Mutating an antibody Fv against ThiS

The binder covers a patch of strands and neighboring loops on ThiS, a bacterial thiamine biosynthesis protein, where hydrophobic side chains lie beside glutamates. All structures and binding effects described here are computed, and none has been measured.

Target: MDLFVNGVKETAEPCTIDQLVARKGLAPGALVVELNQQIIKQEQWSITPLKDGDRLELLSFVGGG

Starting Fv: VH: QVQLQQPGAELVKPGASVKLSCKASGYVSLLIPFHWVKQRPGRGLEWIGRILLYNGDTKYNEKFKSKATLTVDKPSSTAYMQLSSLTSEDSAVYYCARPHSAGYVYLDYWGQGTTVTVSS VL: QAVVTQESALTTSPGETVTLTCRSSTGAVTTSNYANWVQEKPDHLFTGLIGGTSNRAPGVPARFSGSLIGNKAALTITGAQTEDEAIYFCALLYDGVLVFGGGTKLTVL

Predicted starting complex, target first:
């Protein structure tokens, strides 16, 4: 499937938000996730599947901008 | 697709303040920063700062910390920059710019700029 | 205080490949500087071309590409066109602060 993550198209196997975050090595506690213009709280990441054409915005307050 | 609307011009007196607006339309993420940039003829571009619509978090160029104040109105997707204690050095074109997605480092879309003229 | 340096002017011809560079006073430019390239056309018409070193903004022609070459960020125009005559600014990120270069005036003759 094709995703847009911070404006960059990437091809990924089917996964949930938490799996994508882990793949990218991002610290969950310092991360804000927006899926298709909706903020998704961390407790919902493992039950939120990603699909073709999804737009994710990932903002980390750790490690700079 | 993404558009940034700025007023065209402001004529102001020295010592006054002005509040510039930048209204976003199209794809508007809460995590997308609004960047502000100053352009004076022959002096290139200067980054003033950015603000997040999500929580109002700001980052400023140190040069502009005492000159500019950035705010947002989340419901209207509008960013504001107030410039205080205006001098002739503040006469410039001021742009807002926004990435097409989150990431402080993308300056994809630009407003048409607001020309501020400070005349004595 | 970081200084970002660009060629002041370059001249090319339609169909030629031209490369603009962006140097940092602090050392080698890396992907952590998230290099941006912005085009200014007459009457203050600004358009973002490249962000994060190499990522084209939506709608930007494929002839524009971004990269790191040596210790610099680079914008390459492969097959320059007359409408590419413009001023090109780079910007580099340092600890959350963007710093613009002085701009390169590209002439296409």
């Amino acid at each position: 499937m094709d995703l847009f993550v911070n404006g960059v198209k990437e091809t990924a196997e089917p996964c949930t938000i938490d799996q994508l975050v882990a793949r990218k090595g991002l610290a969950p506690g310092a991360l804000v996730v927006e899926l298709n213009q909706q903020i998704i709280k961390q407790e919902q990441w493992s039950i939120t599947p990603l699909k073709d054409g999804d737009r994710l915005e990932l903002l980390s307050f750790v490690g700079g901008g | 697709q993404v558009q940034l609307q700025q007023p065209g011009a402001e004529l102001v007196k020295p010592g006054a303040s002005v509040k510039l607006s930048c209204k976003a339309s199209g794809y508007v993420s809460l995590l997308i920063p609004f960047h502000w940039v100053k352009q004076r003829p022959g002096r290139g571009l200067e980054w003033i700062g950015r603000i997040l619509l999500y929580n109002g978090d700001t980052k400023y160029n140190e040069k502009f910390k005492s000159k500019a104040t950035l705010t947002v109105d989340k419901p209207s997707s509008t960013a504001y920059m107030q410039l205080s204690s205006l001098t002739s050095e503040d006469s410039a074109v001021y742009y807002c710019a926004r990435p097409h997605s989150a990431g402080y480092v993308y300056l994809d879309y630009w407003g048409q700029g607001t020309t501020v003229t400070v005349s004595s | 205080q970081a200084v970002v340096t660009q060629e002041s002017a370059l001249t090319t011809s339609p169909g030629e490949t031209v490369t603009l560079t962006c140097r940092s006073s602090t050392g080698a430019v890396t992907t952590s500087n998230y290099a941006n390239w912005v085009q200014e056309k007459p009457d203050h018409l600004f358009t973002g071309l490249i962000g994060g070193t190499s990522n084209r903004a939506p709608g930007v022609p494929a002839r524009f590409s971004g990269s790191l070459i040596g210790n610099k960020a680079a914008l390459t125009i492969t097959g320059a066109q007359t409408e590419d005559e413009a001023i090109y600014f780079c910007a580099l990120l340092y600890d959350g602060v963007l710093v613009f270069g002085g701009g390169t005036k590209l002439t296409v003759l």

Numbering runs sequentially along each chain. Binder residues are labeled VH or VL, and unlabeled residues belong to the target. At the start, the first VH loop lies across V32, E34, Q37, I39, R55, E57 and L59, the second meets V32 and I39, and the third reaches N6 and E57. Each mutant is compared with the parent, the best design so far.

Mutant 1. VH L31Y replaces a leucine nestled among V32, E34, I39, E57 and L59. Adding it to the binder should make binding weaker. The mutant cannot be placed reliably on the target, perhaps because a rigid ring is too bulky for a site that fits leucine.

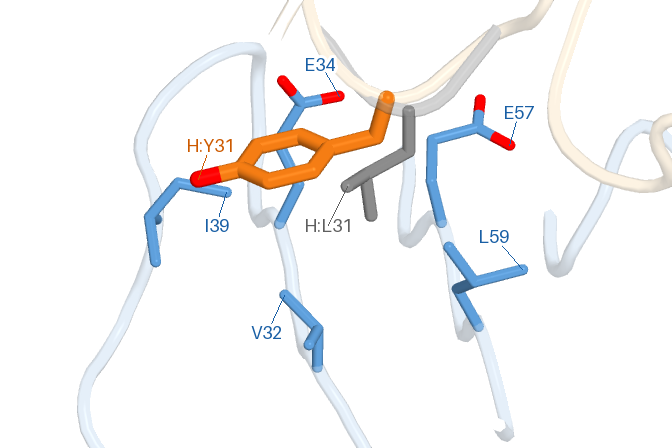
VH L31Y overlaid on the parent's pose near V32, E34, I39, E57 and L59, with the old side chain gray, the new one orange and target residues blue. Only one of the repeated predictions is pictured each time, with dashes for its possible hydrogen bonds; the discussion ignores those that don't recur across predictions.

Mutant 2. VH S29K/S101E/Y106K changes a serine hydrogen-bonded to E34, a serine that rests against N6 and bonds to its backbone, and a tyrosine with no lasting contact. When these are introduced, the complex is predicted to be weaker. Its arrangement becomes uncertain. Long, charged side chains may not fit where the serines sit, though no single mutation can be blamed.

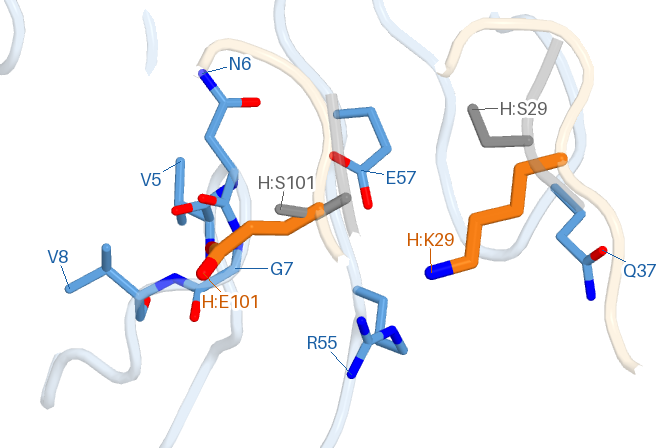
VH S29K/S101E overlaid on the parent's pose near N6, G7, Q37, R55 and E57.

Mutant 3. In VH Y27S/N55V/H100S/Y104W, the main contact at stake is VH Y27, which lies against Q37 and R55 and hydrogen-bonds to E57. VH H100 grazes G7, VH Y104 grazes G65, and VH N55 has no regular partner. In this binder, the set reduces predicted binding. No dependable pose emerges, and the loss of VH Y27 is a plausible cause.

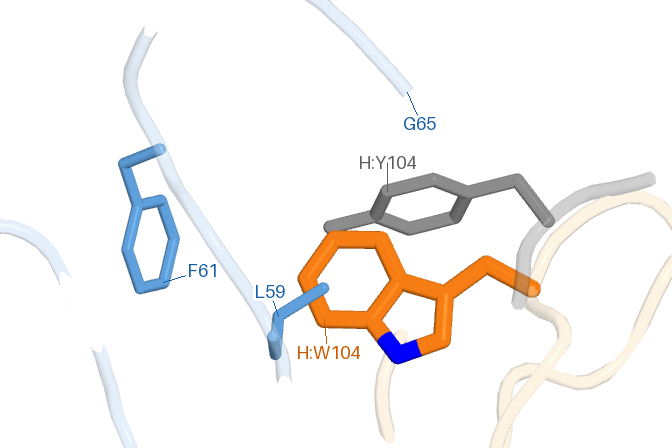
VH Y104W overlaid on the parent's pose near L59, F61 and G65.

Mutant 4. VH L31F returns to the leucine between V32, E34, I39, E57 and L59, this time with a purely hydrophobic ring. The predicted verdict on binding is unfavorable. The docking is again unclear. Since phenylalanine and tyrosine both lose ground, the likely problem is size or shape rather than the hydroxyl.

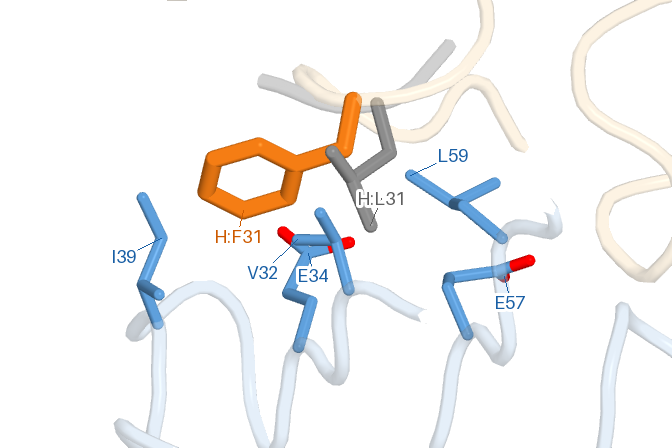
VH L31F with V32, E34, I39, E57 and L59.

Mutant 5. VH Y27N/Y54F/H100Y/Y104L alters the tyrosine at Q37, R55 and E57, the tyrosine on V32 and I39, and the residues brushing G7 and G65. Adding these mutations should weaken binding. The model finds no convincing placement, and with two contacting tyrosines changed together, the cause is ambiguous.

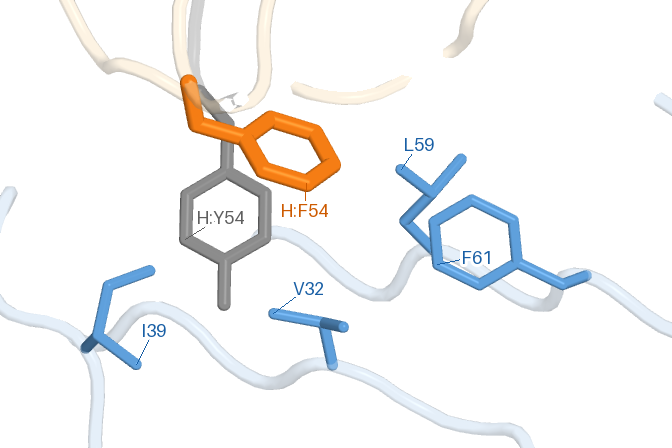
VH Y54F overlaid on the parent's pose near V32, I39, L59 and F61.

Mutant 6. VH Y27N alone tests the ring that meets Q37 and R55 and bonds to E57. When it is introduced, the modelled complex is weaker. The binding geometry is left in doubt. Asparagine can form hydrogen bonds, but it probably lacks the reach and broad packing face of tyrosine.

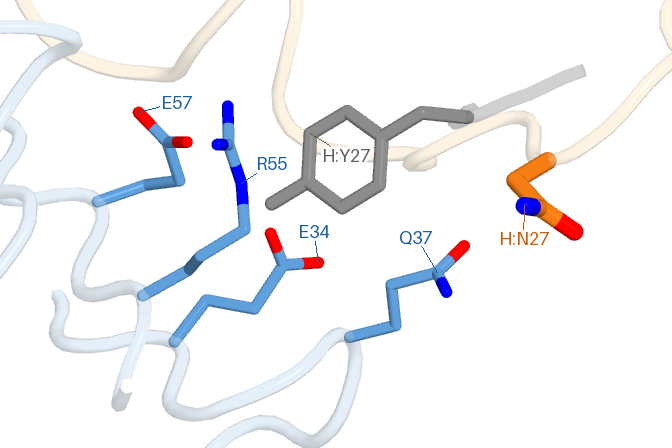
VH Y27N overlaid on the parent's pose near E34, Q37, R55 and E57.

Mutant 7. VH S101N puts a larger polar group in place of the serine bonded to the N6 backbone. In this binder, it is expected to reduce binding. The Fv has no well-defined position, which suggests that there is little room beside N6.

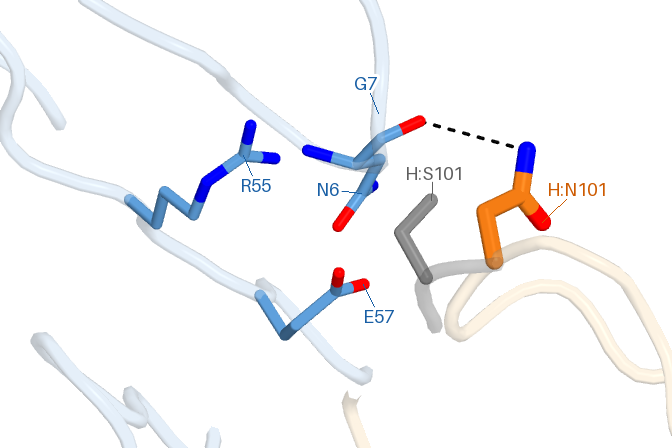
VH S101N with N6, G7, R55 and E57.

Mutant 8. VH S101G removes the same serine's side chain, which packs against N6 and bonds to its backbone. Here the predicted verdict is strongly favorable, and this mutant becomes the parent. The glycine only skims N6, G7 and E57, but contacts appear elsewhere: VH I32 meets E57, and VH L52 settles against L59 and F61. Glycine's small size or backbone freedom may let the loops seat more closely, outweighing the lost hydrogen bond.

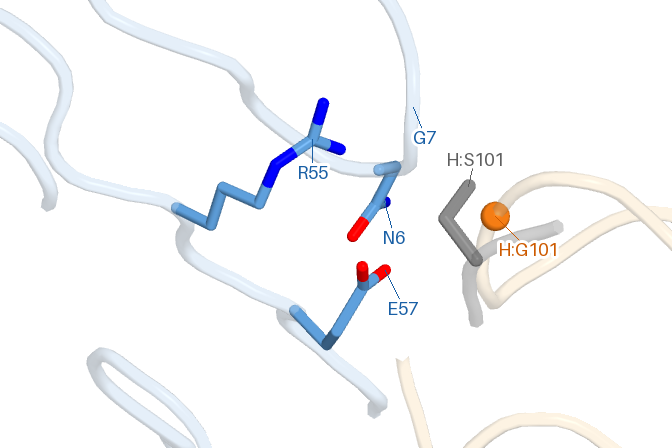
VH S101G with N6, G7, R55 and E57.

Mutant 9. VH L53F/H100R/G101N/G103L changes a leucine without stable contacts, the histidine now resting on G7, the new glycine, and another glycine that grazes L59. Adding this set should make binding much weaker. No trustworthy complex results. Crowding in the third loop is a likely contributor, as asparagine at VH 101 already fares poorly in mutant 7.

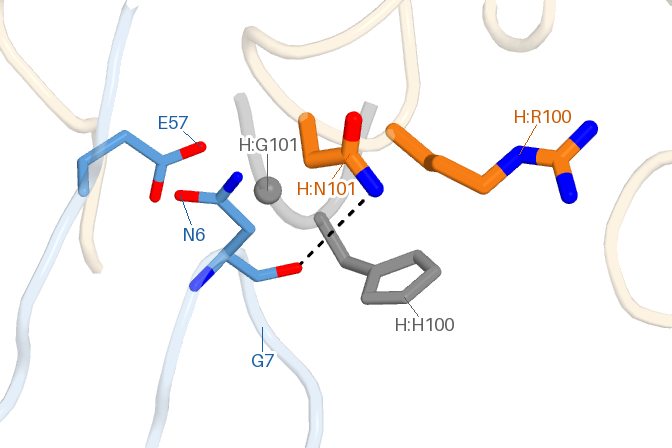
VH H100R/G101N with N6, G7 and E57.

Mutant 10. VH P33D replaces a proline that has no steady hold on the target. When it is introduced, the complex is predicted to be far weaker. The pose becomes unreliable, which direct contacts do not explain. In this parent, proline may help shape the contact-rich loop just before it.

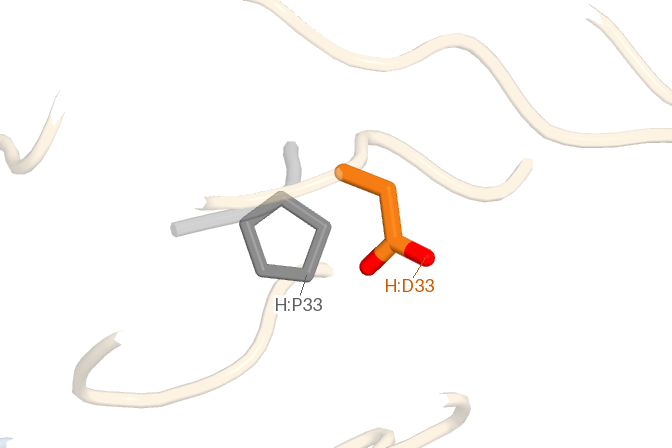
VH P33D, with no target residue close enough to draw.

Mutant 11. VH Y106E puts an acid in place of a tyrosine with no consistent target contact. In this binder, it leaves predicted binding about the same, so the parent stays. The glutamate finds no partner either, which fits a position outside the interface.

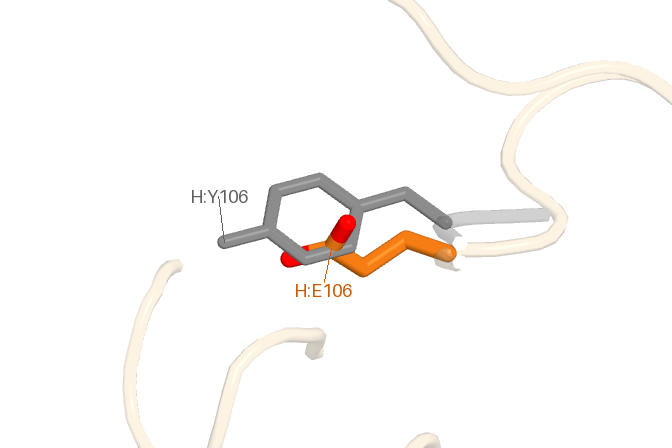
VH Y106E, with no target residue close enough to draw.

Mutant 12. VH A102Y enlarges an alanine that sits against E57 and bonds to it through its own backbone. The computed verdict is strongly unfavorable. The model cannot settle on a binding mode. A backbone hydrogen bond needs a close approach, which the ring probably obstructs.

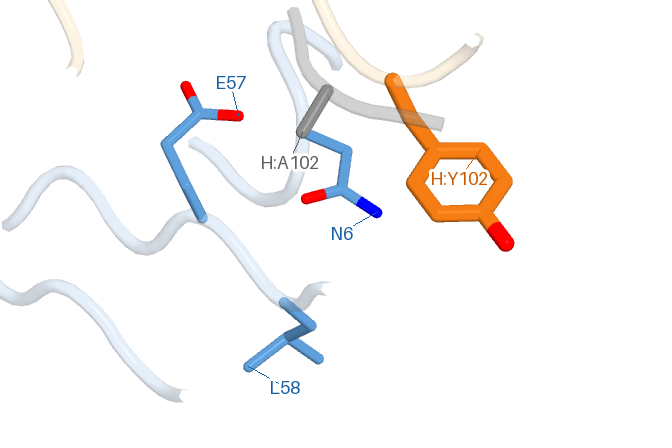
VH A102Y with N6, E57 and L58.

Mutant 13. VH Y54F takes the hydroxyl off a ring that now touches V32, I39 and F61. Adding this mutation should make binding weaker. Phenylalanine keeps V32 and I39 but loses F61, and VH L52 slips off L59. The hydroxyl has no evident hydrogen bond to the target, so it may instead extend the packing or help position the loop.

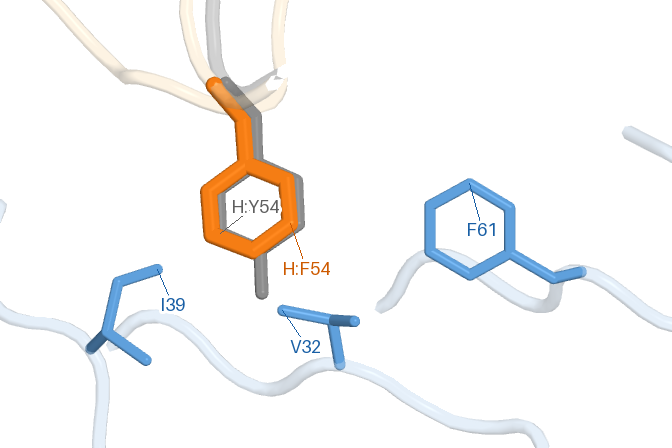
VH Y54F with V32, I39 and F61.

Mutant 14. VH G26Q/S29Y/I32K/G101N changes a glycine brushing Q37, the serine bonded to E34, the isoleucine against E57, and the glycine near N6, G7 and E57. When these are introduced, the modelled complex is much weaker. Its geometry is unresolved. Lysine might seem a natural partner for E57, but any benefit is hidden in a set that probably crowds both loops.

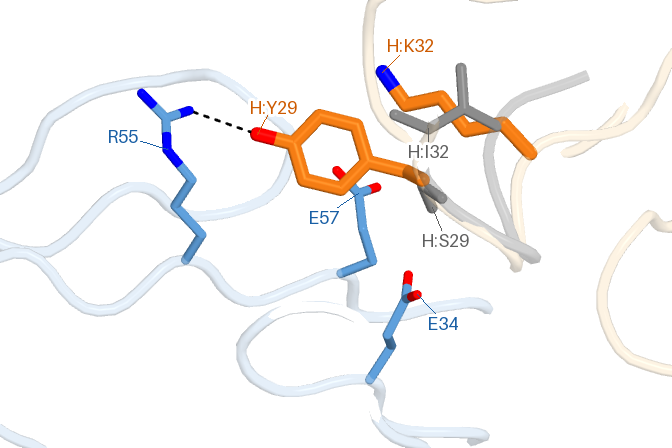
VH S29Y/I32K with E34, R55 and E57.

Mutant 15. VH G101Y/G103L with VL S32G replaces the glycines lightly touching N6, G7, E57 and L59, plus a serine with no persistent contact. In this binder, the combination sharply reduces predicted binding. No clear docking remains. Bulk in the third VH loop is again the likely cause, although the VL mutation is not tested separately.

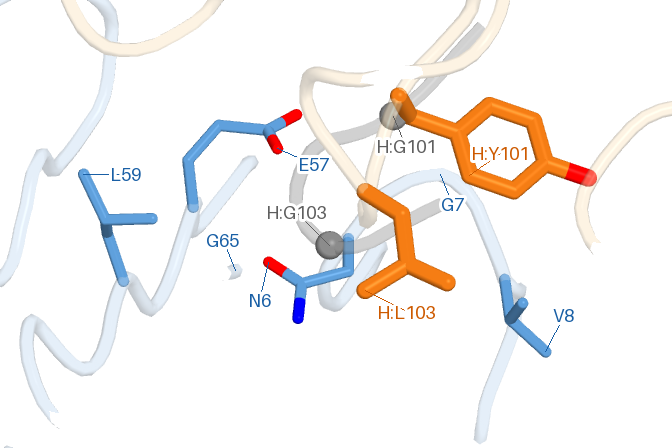
VH G101Y/G103L with N6, G7, E57 and L59.

Mutant 16. VH L53G/Y104L with VL G96D changes residues that have no sustained target contact in the parent. For this set, the predicted verdict is favorable, and all three mutations carry forward. VH L104 just reaches N6, while the other two still have no partner. So faint a contact hardly explains the gain, which may come from loop shape and cannot be credited to one mutation.

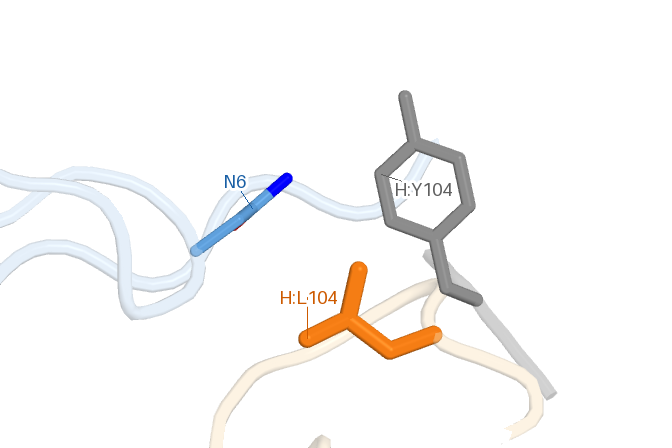
VH Y104L with N6.

Mutant 17. VH P33D/Y106E/D108K with VL Y94I also changes only residues without steady target contacts. Adding these should make binding tighter, and the mutant becomes the parent. None of the new side chains engages the target, but VH H100 gains a hydrogen bond to the G7 backbone, suggesting a shift in its loop. VH P33D is very costly alone in an earlier parent, so its effect evidently depends on the surrounding sequence.

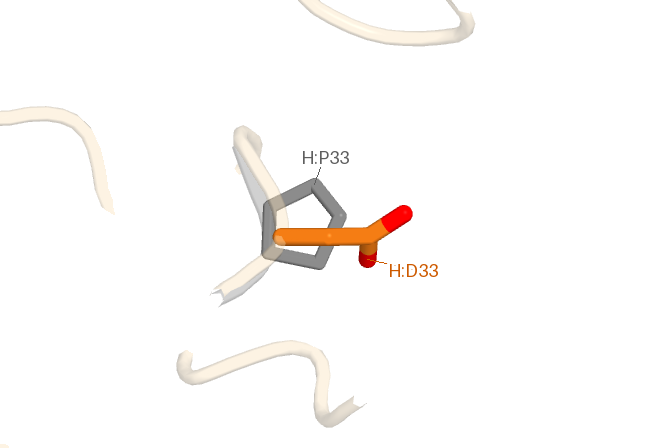
VH P33D, with no target residue close enough to draw.

Mutant 18. VH Y27S shortens the tyrosine that lies against Q37, R55 and E57 and hydrogen-bonds to E57. When it is introduced, the complex is expected to be far weaker. The Fv can no longer be positioned with confidence. Like asparagine, serine is polar but probably too short to replace the ring's contacts.

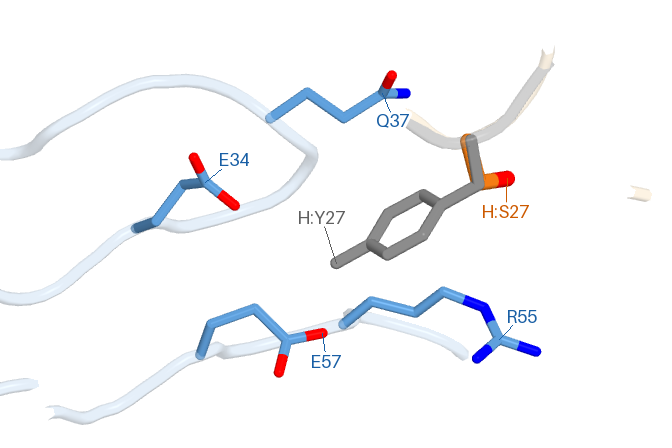
VH Y27S overlaid on the parent's pose near E34, Q37, R55 and E57.

The best design is mutant 17, which carries VH P33D/L53G/S101G/Y104L/Y106E/D108K and VL Y94I/G96D. It is predicted to bind far better than the starting Fv, with moderate confidence in the modelled interface.

Final Fv: VH: QVQLQQPGAELVKPGASVKLSCKASGYVSLLIDFHWVKQRPGRGLEWIGRILGYNGDTKYNEKFKSKATLTVDKPSSTAYMQLSSLTSEDSAVYYCARPHGAGLVELKYWGQGTTVTVSS VL: QAVVTQESALTTSPGETVTLTCRSSTGAVTTSNYANWVQEKPDHLFTGLIGGTSNRAPGVPARFSGSLIGNKAALTITGAQTEDEAIYFCALLIDDVLVFGGGTKLTVL

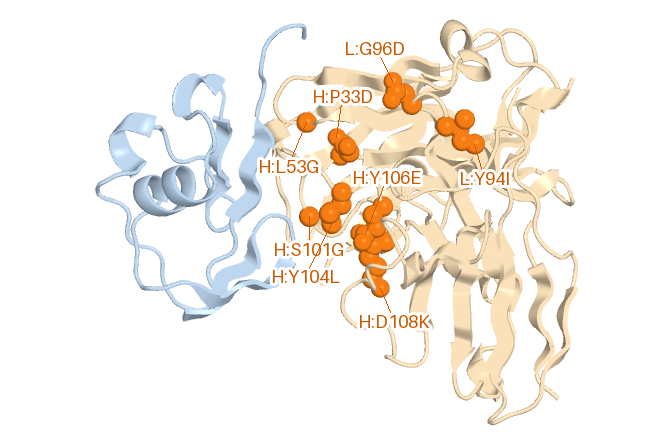
The final complex, with the target pale blue, the binder pale orange and side chains that differ from the start as orange spheres.

For this target, the predictions favor an interface carried by VH, with hydrogen bonds to the glutamates and close packing on the hydrophobic residues beside them. E57 is the hub, bonding to the VH Y27 side chain and the VH A102 backbone while VH I32 rests against it. E34 bonds to VH S29 and the VH L30 backbone, and Q37 to the VH V28 backbone. The hydrophobic patch of V32, I39, L59 and F61 is best served by leucine at VH 31 and tyrosine at VH 54, joined by VH L52. Near N6 and G7, the models prefer glycine at VH 101 and a small residue at VH 102, with VH H100 bonded to the G7 backbone.

The predictions argue against rings at VH 31, short polar residues at VH 27, loss of the VH Y54 hydroxyl, and added bulk at VH 101 or 102. Residues outside the interface can also improve predicted binding, but their effects depend on context and are best judged in combination.